A phenylalanine on a largely nonpolar helix is the landmark of this site on a helix-turn-helix transcriptional regulator from Eisenbergiella tayi. The binder is an 86-residue, four-helix miniprotein. All structures here are predicted, and every statement about binding is computed from them rather than measured.

Target: MTAMKPPSDEAMAFHLASLFFSILSTLFAQNRLLPSAPDQHALCIRYVKQSIRYMYLHLDEKLSVPLLADTAGLSEGYYTRLFKKYTHTSPARFLSDLKLETACTCLASGLTVTEAAQKVGIDNISHFIRLFKQKYGITPKTYQHSYCFNNNPPQN

Starting binder: SMAERILRSIIRTIESERFRRAFRERLALADPATRRRTRRQLREFSRGLRAYLRAVARRDPESGRLGREAYRLGKALNRSLEAISN

Co-folded model of the target and the binder:
């Protein structure tokens, strides 16, 4: 008496058909995470790079996440998810950090606190001072007066 | 046979422009290394299916092994395609 027979070629062909249906289902499934089908990853990376370049070139303007998303032709939610995906930080945090780092350069070069805030597109001076102190632990005025100390501190 | 008809249908579908377009569109969502690997997997699956079809048509005793190999290659391809969507 023979042992159990291996699956017939008809049984295997049905297994392959079932598997191939899964492949078709995956290929024709609608993925709604990206705005267009071909070259989506390349386009997404370009959008993020162009957005960062735009921030850098237009920092003295009143930039906001809604404005940046609109400039890229994307919804704010989608823009934010895309930006986080490729930079690992939110566009709002990235922009705030860029403004405050640029403000440090402005203060070190001799601009007033008001002038530094204007250079980085922050009209509310009290808000600027608060954000700056949150990030650096001291006020912009204190930072400017201790610039030599901060640039030549014992810390490396 | 039924097996032969099924296998020819799968192969014909893989060779169609509609399938190839959908495949290219899916791969556009992936990084270049993943795209290269997944294209290779489709070629391997296609070759495995054709080898299996030939074995079935000739009533070759190796058809069982070739069928299992084709199935393994198809599973690898499917896993790669699913990973792109996530």
């Amino acid at each position: 008496m023979t042992a159990m027979k291996p699956p017939s070629d008809e049984a295997m062909a049905f297994h392959l058909a079932s598997l191939f249906f899964s492949i078709l289902s995956t290929l024709f499934a609608q993925n709604r995470l990206l705005p267009s089908a071909p070259d989506q990853h390349a386009l997404c990376i370009r959008y993020v790079k162009q957005s960062i370049r735009y921030m850098y070139l237009h920092l003295d303007e009143k930039l906001s996440v809604p404005l940046l998303a609109d400039t890229a032709g994307l919804s704010e939610g989608y823009y934010t998810r895309l930006f986080k995906k490729y930079t690992h930080t939110s566009p709002a945090r990235f922009l705030s950090d860029l403004k405050l780092e640029t403000a440090c350069t402005c203060l070190a070069s001799g601009l007033t606190v008001t002038e530094a805030a204007q250079k980085v597109g922050i009209d509310n001076i009290s808000h600027f001072i608060r954000l700056f102190k949150q990030k650096y632990g001291i006020t912009p005025k204190t930072y400017q007066h201790s610039y030599c100390f901060n640039n030549n501190p014992p810390q490396n | 046979s039924m097996a032969e008809r099924i296998l020819r249908s799968i192969i014909r579908t893989i060779e169609s422009e509609r399938f190839r377009r959908a495949f290219r569109e899916r791969l556009a969502l992936a990084d270049p290394a993943t795209r290269r690997r997944t294209r290779r997997q489709l070629r391997e699956f296609s070759r495995g299916l054709r080898a299996y079809l030939r074995a079935v048509a000739r009533r070759d005793p190796e058809s069982g092994r070739l069928g299992r190999e084709a199935y393994r290659l198809g599973k690898a391809l499917n896993r790669s395609l699913e990973a792109i969507s996530n």

That phenylalanine, target Phe20, is initially covered by binder Ile10, Thr13, Ile14 and Phe19. Nearby, binder Tyr52 and Ser63 hydrogen-bond to target Asp9. Replacements always refer to the binder.

With L29I, Y52L, A70S and L81H, predicted binding comes out much weaker than for the starting design. No reliable pose emerges, so only the old contacts can be read. Binder Tyr52 in helix 3 lies against target Met12 and Leu16 besides bonding to Asp9, while binder Ala70 and Leu81 in helix 4 meet target Leu16 and Leu27. Losing the tyrosine and putting polar groups against leucines could both be costly.

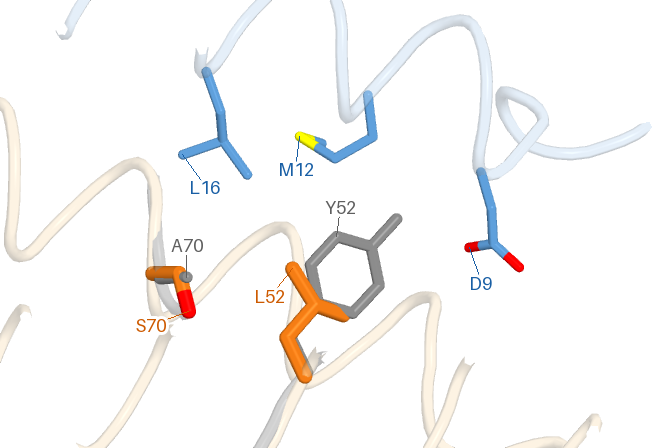
Y52L and A70S near target Asp9, Met12 and Leu16, with old side chains gray, new ones orange and target residues blue. In every panel, a dashed line is a polar contact in that particular model; some don't hold up in repeat predictions, and the text doesn't count them.

The R68Q variant probably binds as strongly as the starting design, which is retained. In helix 4, the arginine only grazes target Met12, and the glutamine just brushes Pro6, Pro7 and Met12. So peripheral a position appears not to need its charge.

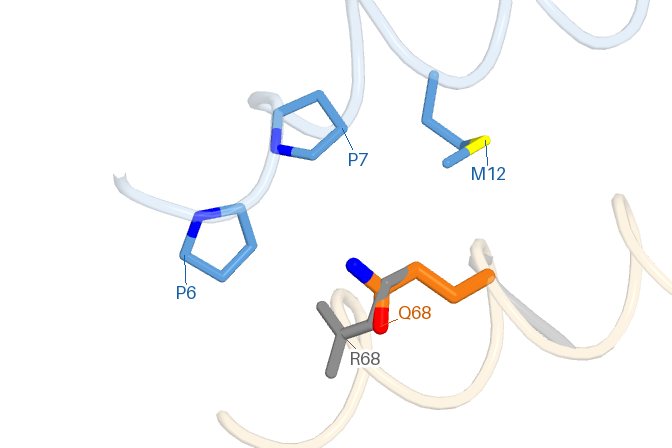
R68Q beside target Pro6, Pro7 and Met12.

F19R, L29Y and G74I together count as a large predicted loss, with no dependable pose. Binder Phe19 in helix 2 normally sits among target Phe20, Ile23, Leu24 and Leu27, where a charged arginine would be poorly accommodated. Isoleucine at binder position 74 might also crowd target Leu19 and Ile23. Neither effect is separated from that of the loop replacement at 29.

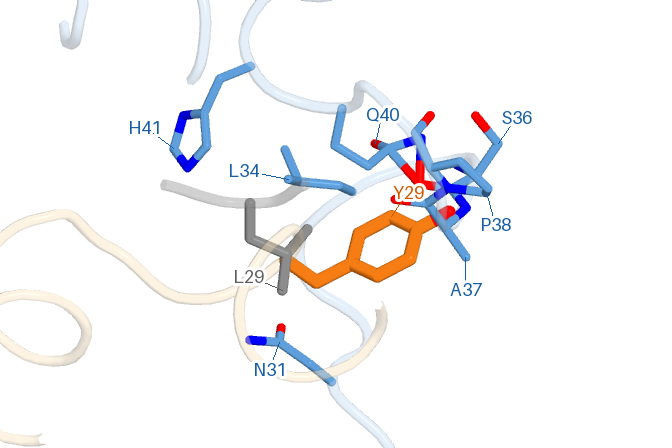
L29Y near target Asn31, Leu34, Gln40 and His41.

Binding after R20Q, R26E, L29F and R39L is predicted to be better than that of the starting design, and this variant becomes the best design so far. The pose shifts, and positions without steady partners reach another part of the target. Binder Phe29 settles against target Ile45, Val48, Lys49 and Tyr86, a mostly nonpolar surface suited to an aromatic ring. Binder Gln20 meets target Tyr56 and Thr105, and binder Leu39 meets target Glu101. Binder Glu26 keeps contact with target Leu27 but lacks the arginine's hydrogen bond to the Thr26 backbone. The broader interface plausibly explains the gain, although it brings binder Arg21 close to the like charge of target Arg53.

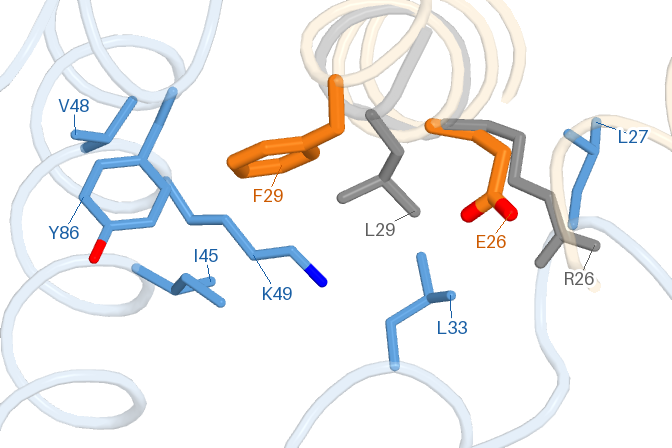
L29F and R26E with target Leu27, Ile45, Val48, Lys49 and Tyr86.

The complex bearing R24H, D31E and Y71E is likely much tighter than with the best design so far, and these replacements are carried forward. In helix 4, binder Glu71 trades the tyrosine's packing on target Met12, Leu16 and Leu19 for a hydrogen bond to His15. Binder His24 still lies against target Leu98 and Glu101 but loses the arginine's salt bridge, and loop residue 31 remains marginal. Binder Arg43 newly contacts target Cys104 and Tyr143. These mixed changes do not readily account for so large a gain.

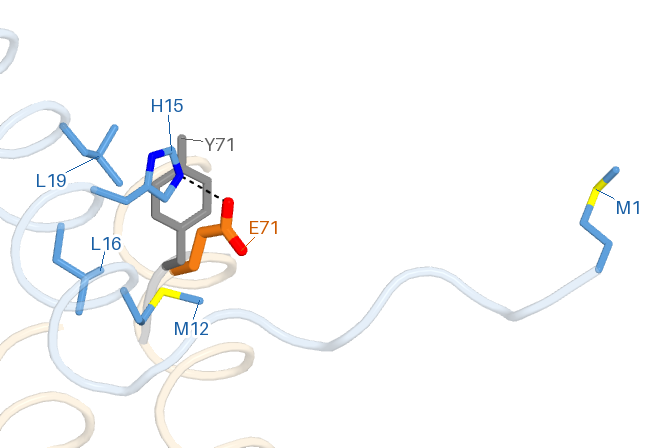
Y71E with target Met12, His15, Leu16 and Leu19.

In the E15R, Y52F and G74A variant, the modelled interaction is greatly weakened. Binder Phe52 keeps the ring's packing but has no hydroxyl to bond with target Asp9. In helix 1, binder Arg15 retains target Ser109 and loses Thr105, while binder Ala74 rests on target Leu19. The missing hydrogen bond is a plausible cause, though it is not tested alone.

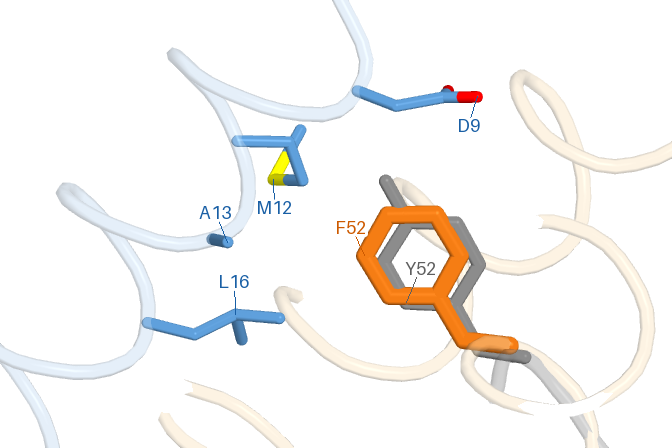
Y52F with target Asp9, Met12, Ala13 and Leu16.

With R21L, computed binding comes out stronger, and the variant becomes the best design so far. Leucine in helix 2 packs against target Arg53 and Tyr56, as the arginine does, but without placing one positive charge beside another. The gain belongs to this single replacement, and relief of repulsion is its likely basis. Neighbouring binder Glu17 also picks up target Leu57.

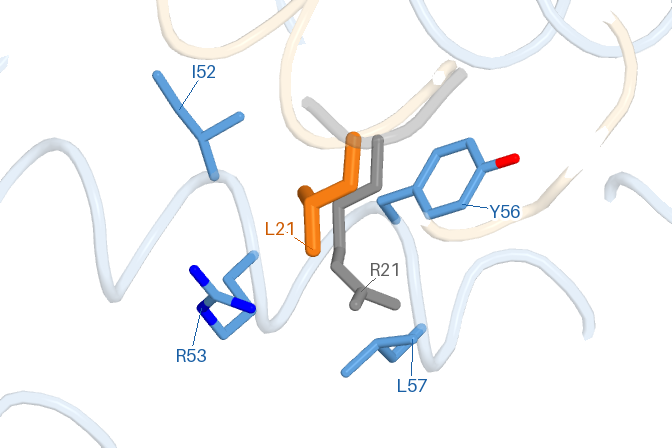
R21L with target Ile52, Arg53, Tyr56 and Leu57.

The T13S, R35A, R43M and L49K variant probably binds far less strongly, and its pose is uncertain. In the best design so far, binder Arg35 in helix 3 hydrogen-bonds to target Thr89 and the Thr87 backbone. Binder Arg43 forms a salt bridge with target Glu101 and lies against Cys104, Tyr136 and Tyr143. Alanine and methionine cannot supply those polar side-chain bonds. The variant also trims binder Thr13 beside target Phe20 and introduces a charge near target Leu16.

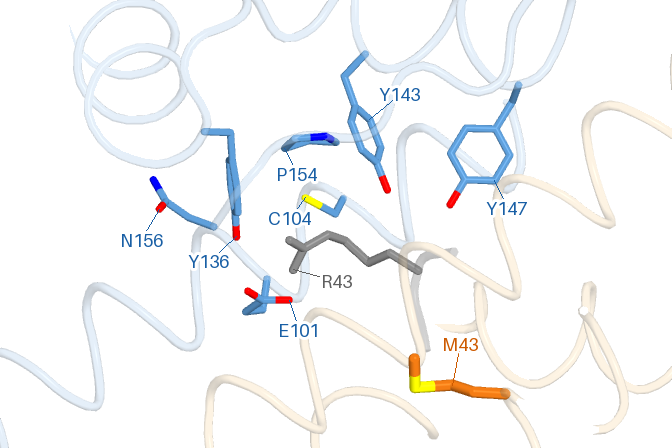
R43M near target Glu101, Cys104, Tyr136 and Tyr143.

K75L counts as neutral for predicted binding and is not adopted. Both side chains pack from helix 4 onto target Leu19, suggesting that the hydrocarbon stem of lysine already provides what leucine offers.

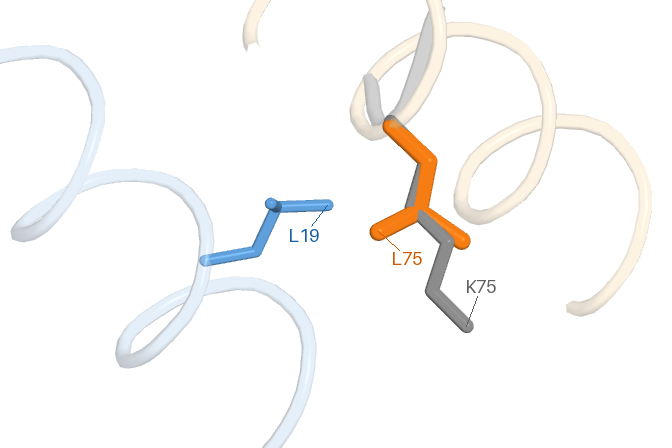
K75L beside target Leu19.

Binding after A22E, R43N, E44F and R54S is expected to be far worse than that of the best design so far. Binder Asn43 loses the salt bridge to target Glu101 and hardly reaches the surrounding residues. Binder Ser54 gives up the arginine's hydrogen bond to the target Tyr147 backbone. Binder Glu22 gains a hydrogen bond to target Asn31 and binder Phe44 skims target Phe149, but these apparently cannot offset the shortening of helix 3's side chains.

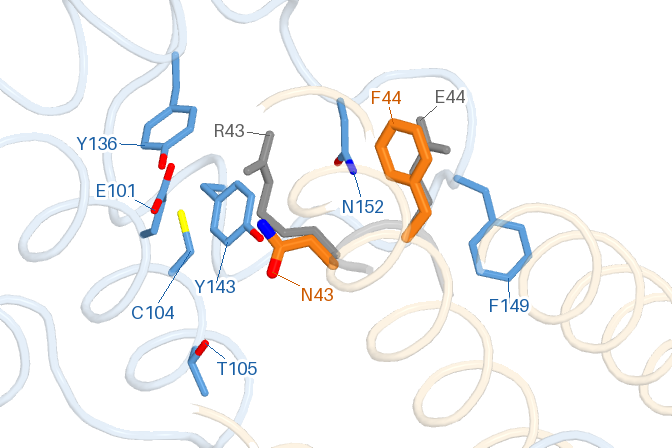
R43N and E44F with target Glu101, Cys104, Tyr143 and Phe149.

The complex bearing F23L, A28L, R43K and S46A is likely much looser. Binder Lys43 keeps the positive charge yet forms no salt bridge with target Glu101 and only grazes Tyr136, suggesting that arginine's reach and flat guanidinium group matter. Binder Leu23 largely withdraws from target Leu27, and binder Leu28 leaves target Phe94 for Val48, Lys49, Ile52 and Thr87. Position 46 stays marginal. Any of the disrupted contacts could contribute.

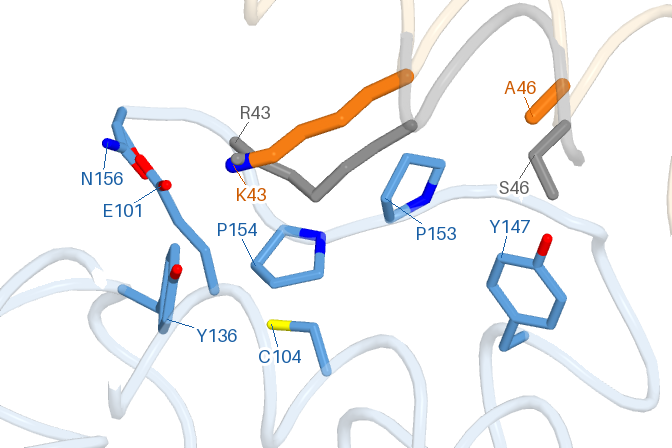
R43K and S46A with target Glu101, Cys104, Tyr136 and Tyr147.

In the R18E, L21R, H24R and F29L variant, the predicted interaction is greatly weakened. Binder Arg21 again sits by target Arg53, undoing a replacement that is favorable by itself. The smaller binder Leu29 loses target Val48, and binder Glu18 lacks the arginine's contact with target Phe28. Binder Arg24 recovers its salt bridge to target Glu101, which does not rescue the combination.

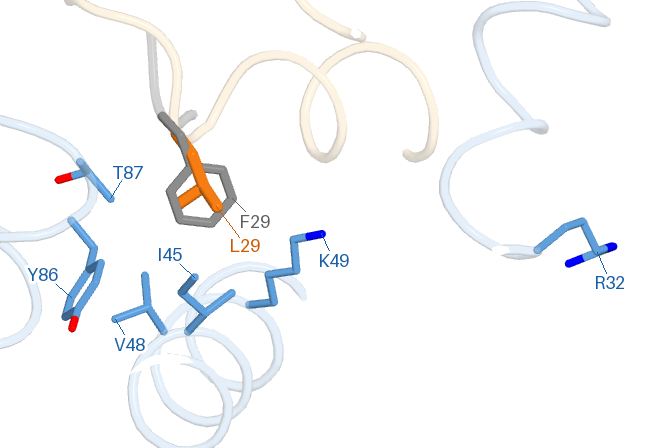
F29L with target Ile45, Val48, Lys49 and Tyr86.

With A70V, modelled binding comes out about equal to the best design so far, which stands. Valine rests on target Leu16 just as alanine does. Further along helix 4, binder Asn78 gains a hydrogen bond to target Thr26, while binder Leu77 and Leu81 lose target Ile23. The extra bulk seems tolerated without net benefit.

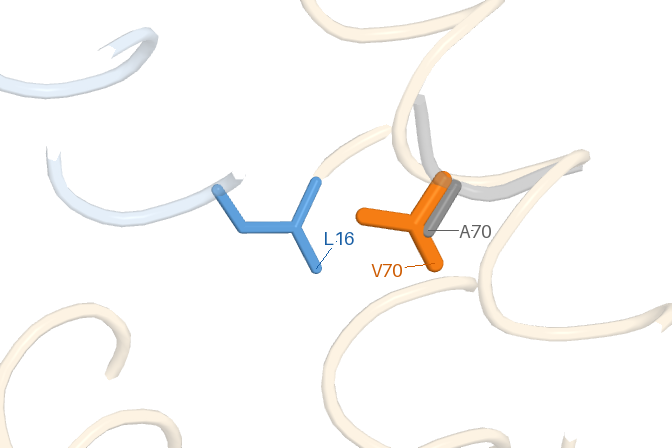
A70V beside target Leu16.

The V56R, E71Y and I84Y variant probably binds as strongly as the best design so far and is not kept. Binder Arg56 forms a salt bridge with target Asp9 while binder Tyr52 loses its hydrogen bond there, so one partner may substitute for the other. Binder Tyr71 exchanges the hydrogen bond to target His15 for wider packing on Leu16 and Leu19, and binder Tyr84 finds no steady partner. This result cautions against crediting Glu71 alone for the earlier gain.

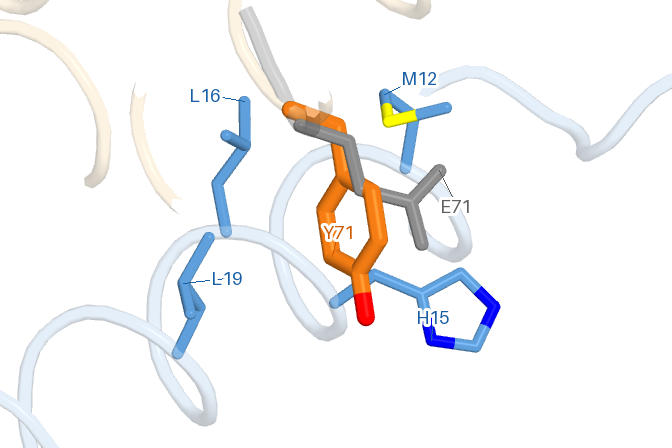
E71Y with target Met12, His15, Leu16 and Leu19.

I14V, E17Y, F19Y and R68E together amount to a large predicted loss, leaving no trustworthy pose. Valine shortens a binder side chain that covers target Phe20, and tyrosine at binder position 19 adds a hydroxyl to the same nonpolar cluster, where it may lack a partner. Position 17 also becomes bulkier beside target Tyr56 and Leu57, whereas 68 is peripheral. The individual effects are unresolved.

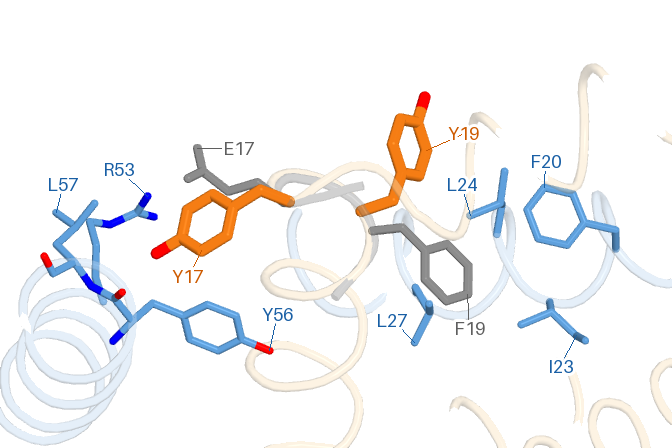
F19Y and E17Y with target Phe20, Ile23, Leu24, Leu27, Tyr56 and Leu57.

Binding after A28E, S63A and E82N is computed to be far worse than that of the best design so far. Binder Glu28 gains a salt bridge with target Lys49 but abandons Phe94, as leucine does at this position. Binder Ala63 cannot make the serine's hydrogen bond to target Asp9, while binder Asn82 adds one to target Thr26. The new polar contacts appear to be worth less than those surrendered.

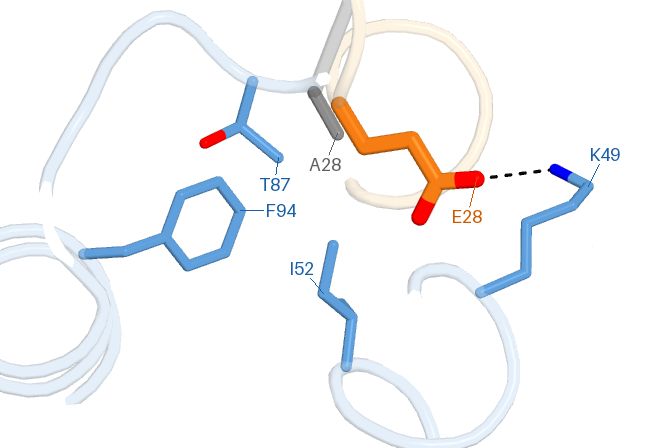
A28E with target Lys49, Ile52, Thr87 and Phe94.

The complex bearing I10M, R36E, R47A and Y52F is likely much looser, and it adopts a different pose. Binder Met10 keeps isoleucine's partners, target Leu16, Ala17 and Phe20, and position 36 has no steady contact either way. Binder Ala47, however, loses the arginine's packing on target Ser146, Tyr147, Asn150 and Pro153, and binder Phe52 no longer engages target Asp9. These helix 3 losses are the more plausible causes.

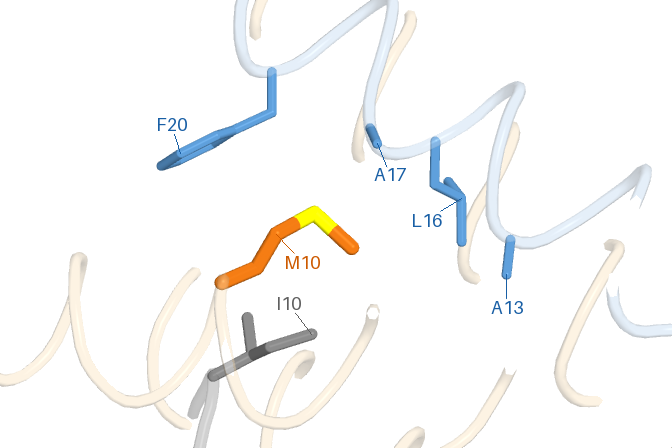
I10M with target Ala13, Leu16, Ala17 and Phe20.

The best design overall carries R20Q, R21L, R24H, R26E, L29F, D31E, R39L and Y71E. Its interface is confidently modelled, and its predicted binding is far better than that of the starting design.

Final binder: SMAERILRSIIRTIESERFQLAFHEELAFAEPATRRRTLRQLREFSRGLRAYLRAVARRDPESGRLGREAERLGKALNRSLEAISN

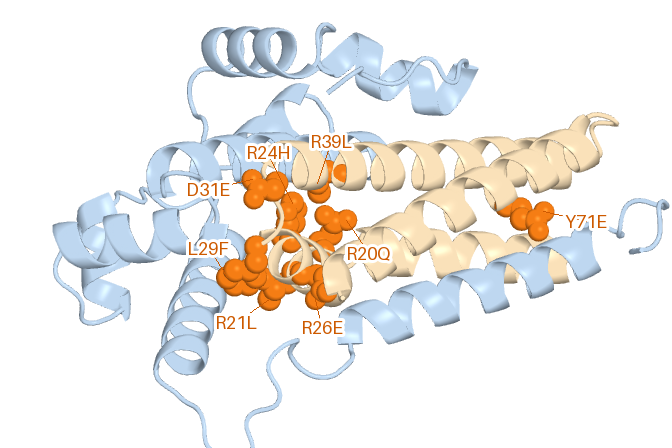
The final complex, with the target pale blue, the binder pale orange and side chains that differ from the start as orange spheres.

For this target, the predictions favor a nonpolar cover over the helix bearing Phe20, supplied by binder Ile10, Ile14, Phe19 and Phe23. They also favor a second contact area, with an aromatic ring at binder position 29 against target Ile45, Val48 and Tyr86, a small residue at 28 by target Phe94, and an uncharged leucine at 21 beside target Arg53. Polar anchors complete the interface: binder Tyr52 and Ser63 at target Asp9, and the helix 3 arginines at 35, 43, 47 and 54, especially Arg43 at target Glu101. Binder positions 68, 70 and 75 accept the replacements tried without benefit.

The predictions disfavor positive charge next to target Arg53, polar groups at binder position 19, shorter replacements for the anchoring arginines, and removal of a hydrogen bond to target Asp9 without a substitute. Of these preferences, only the one at position 21 rests on an isolated replacement; the others are inferred from contacts and combined changes.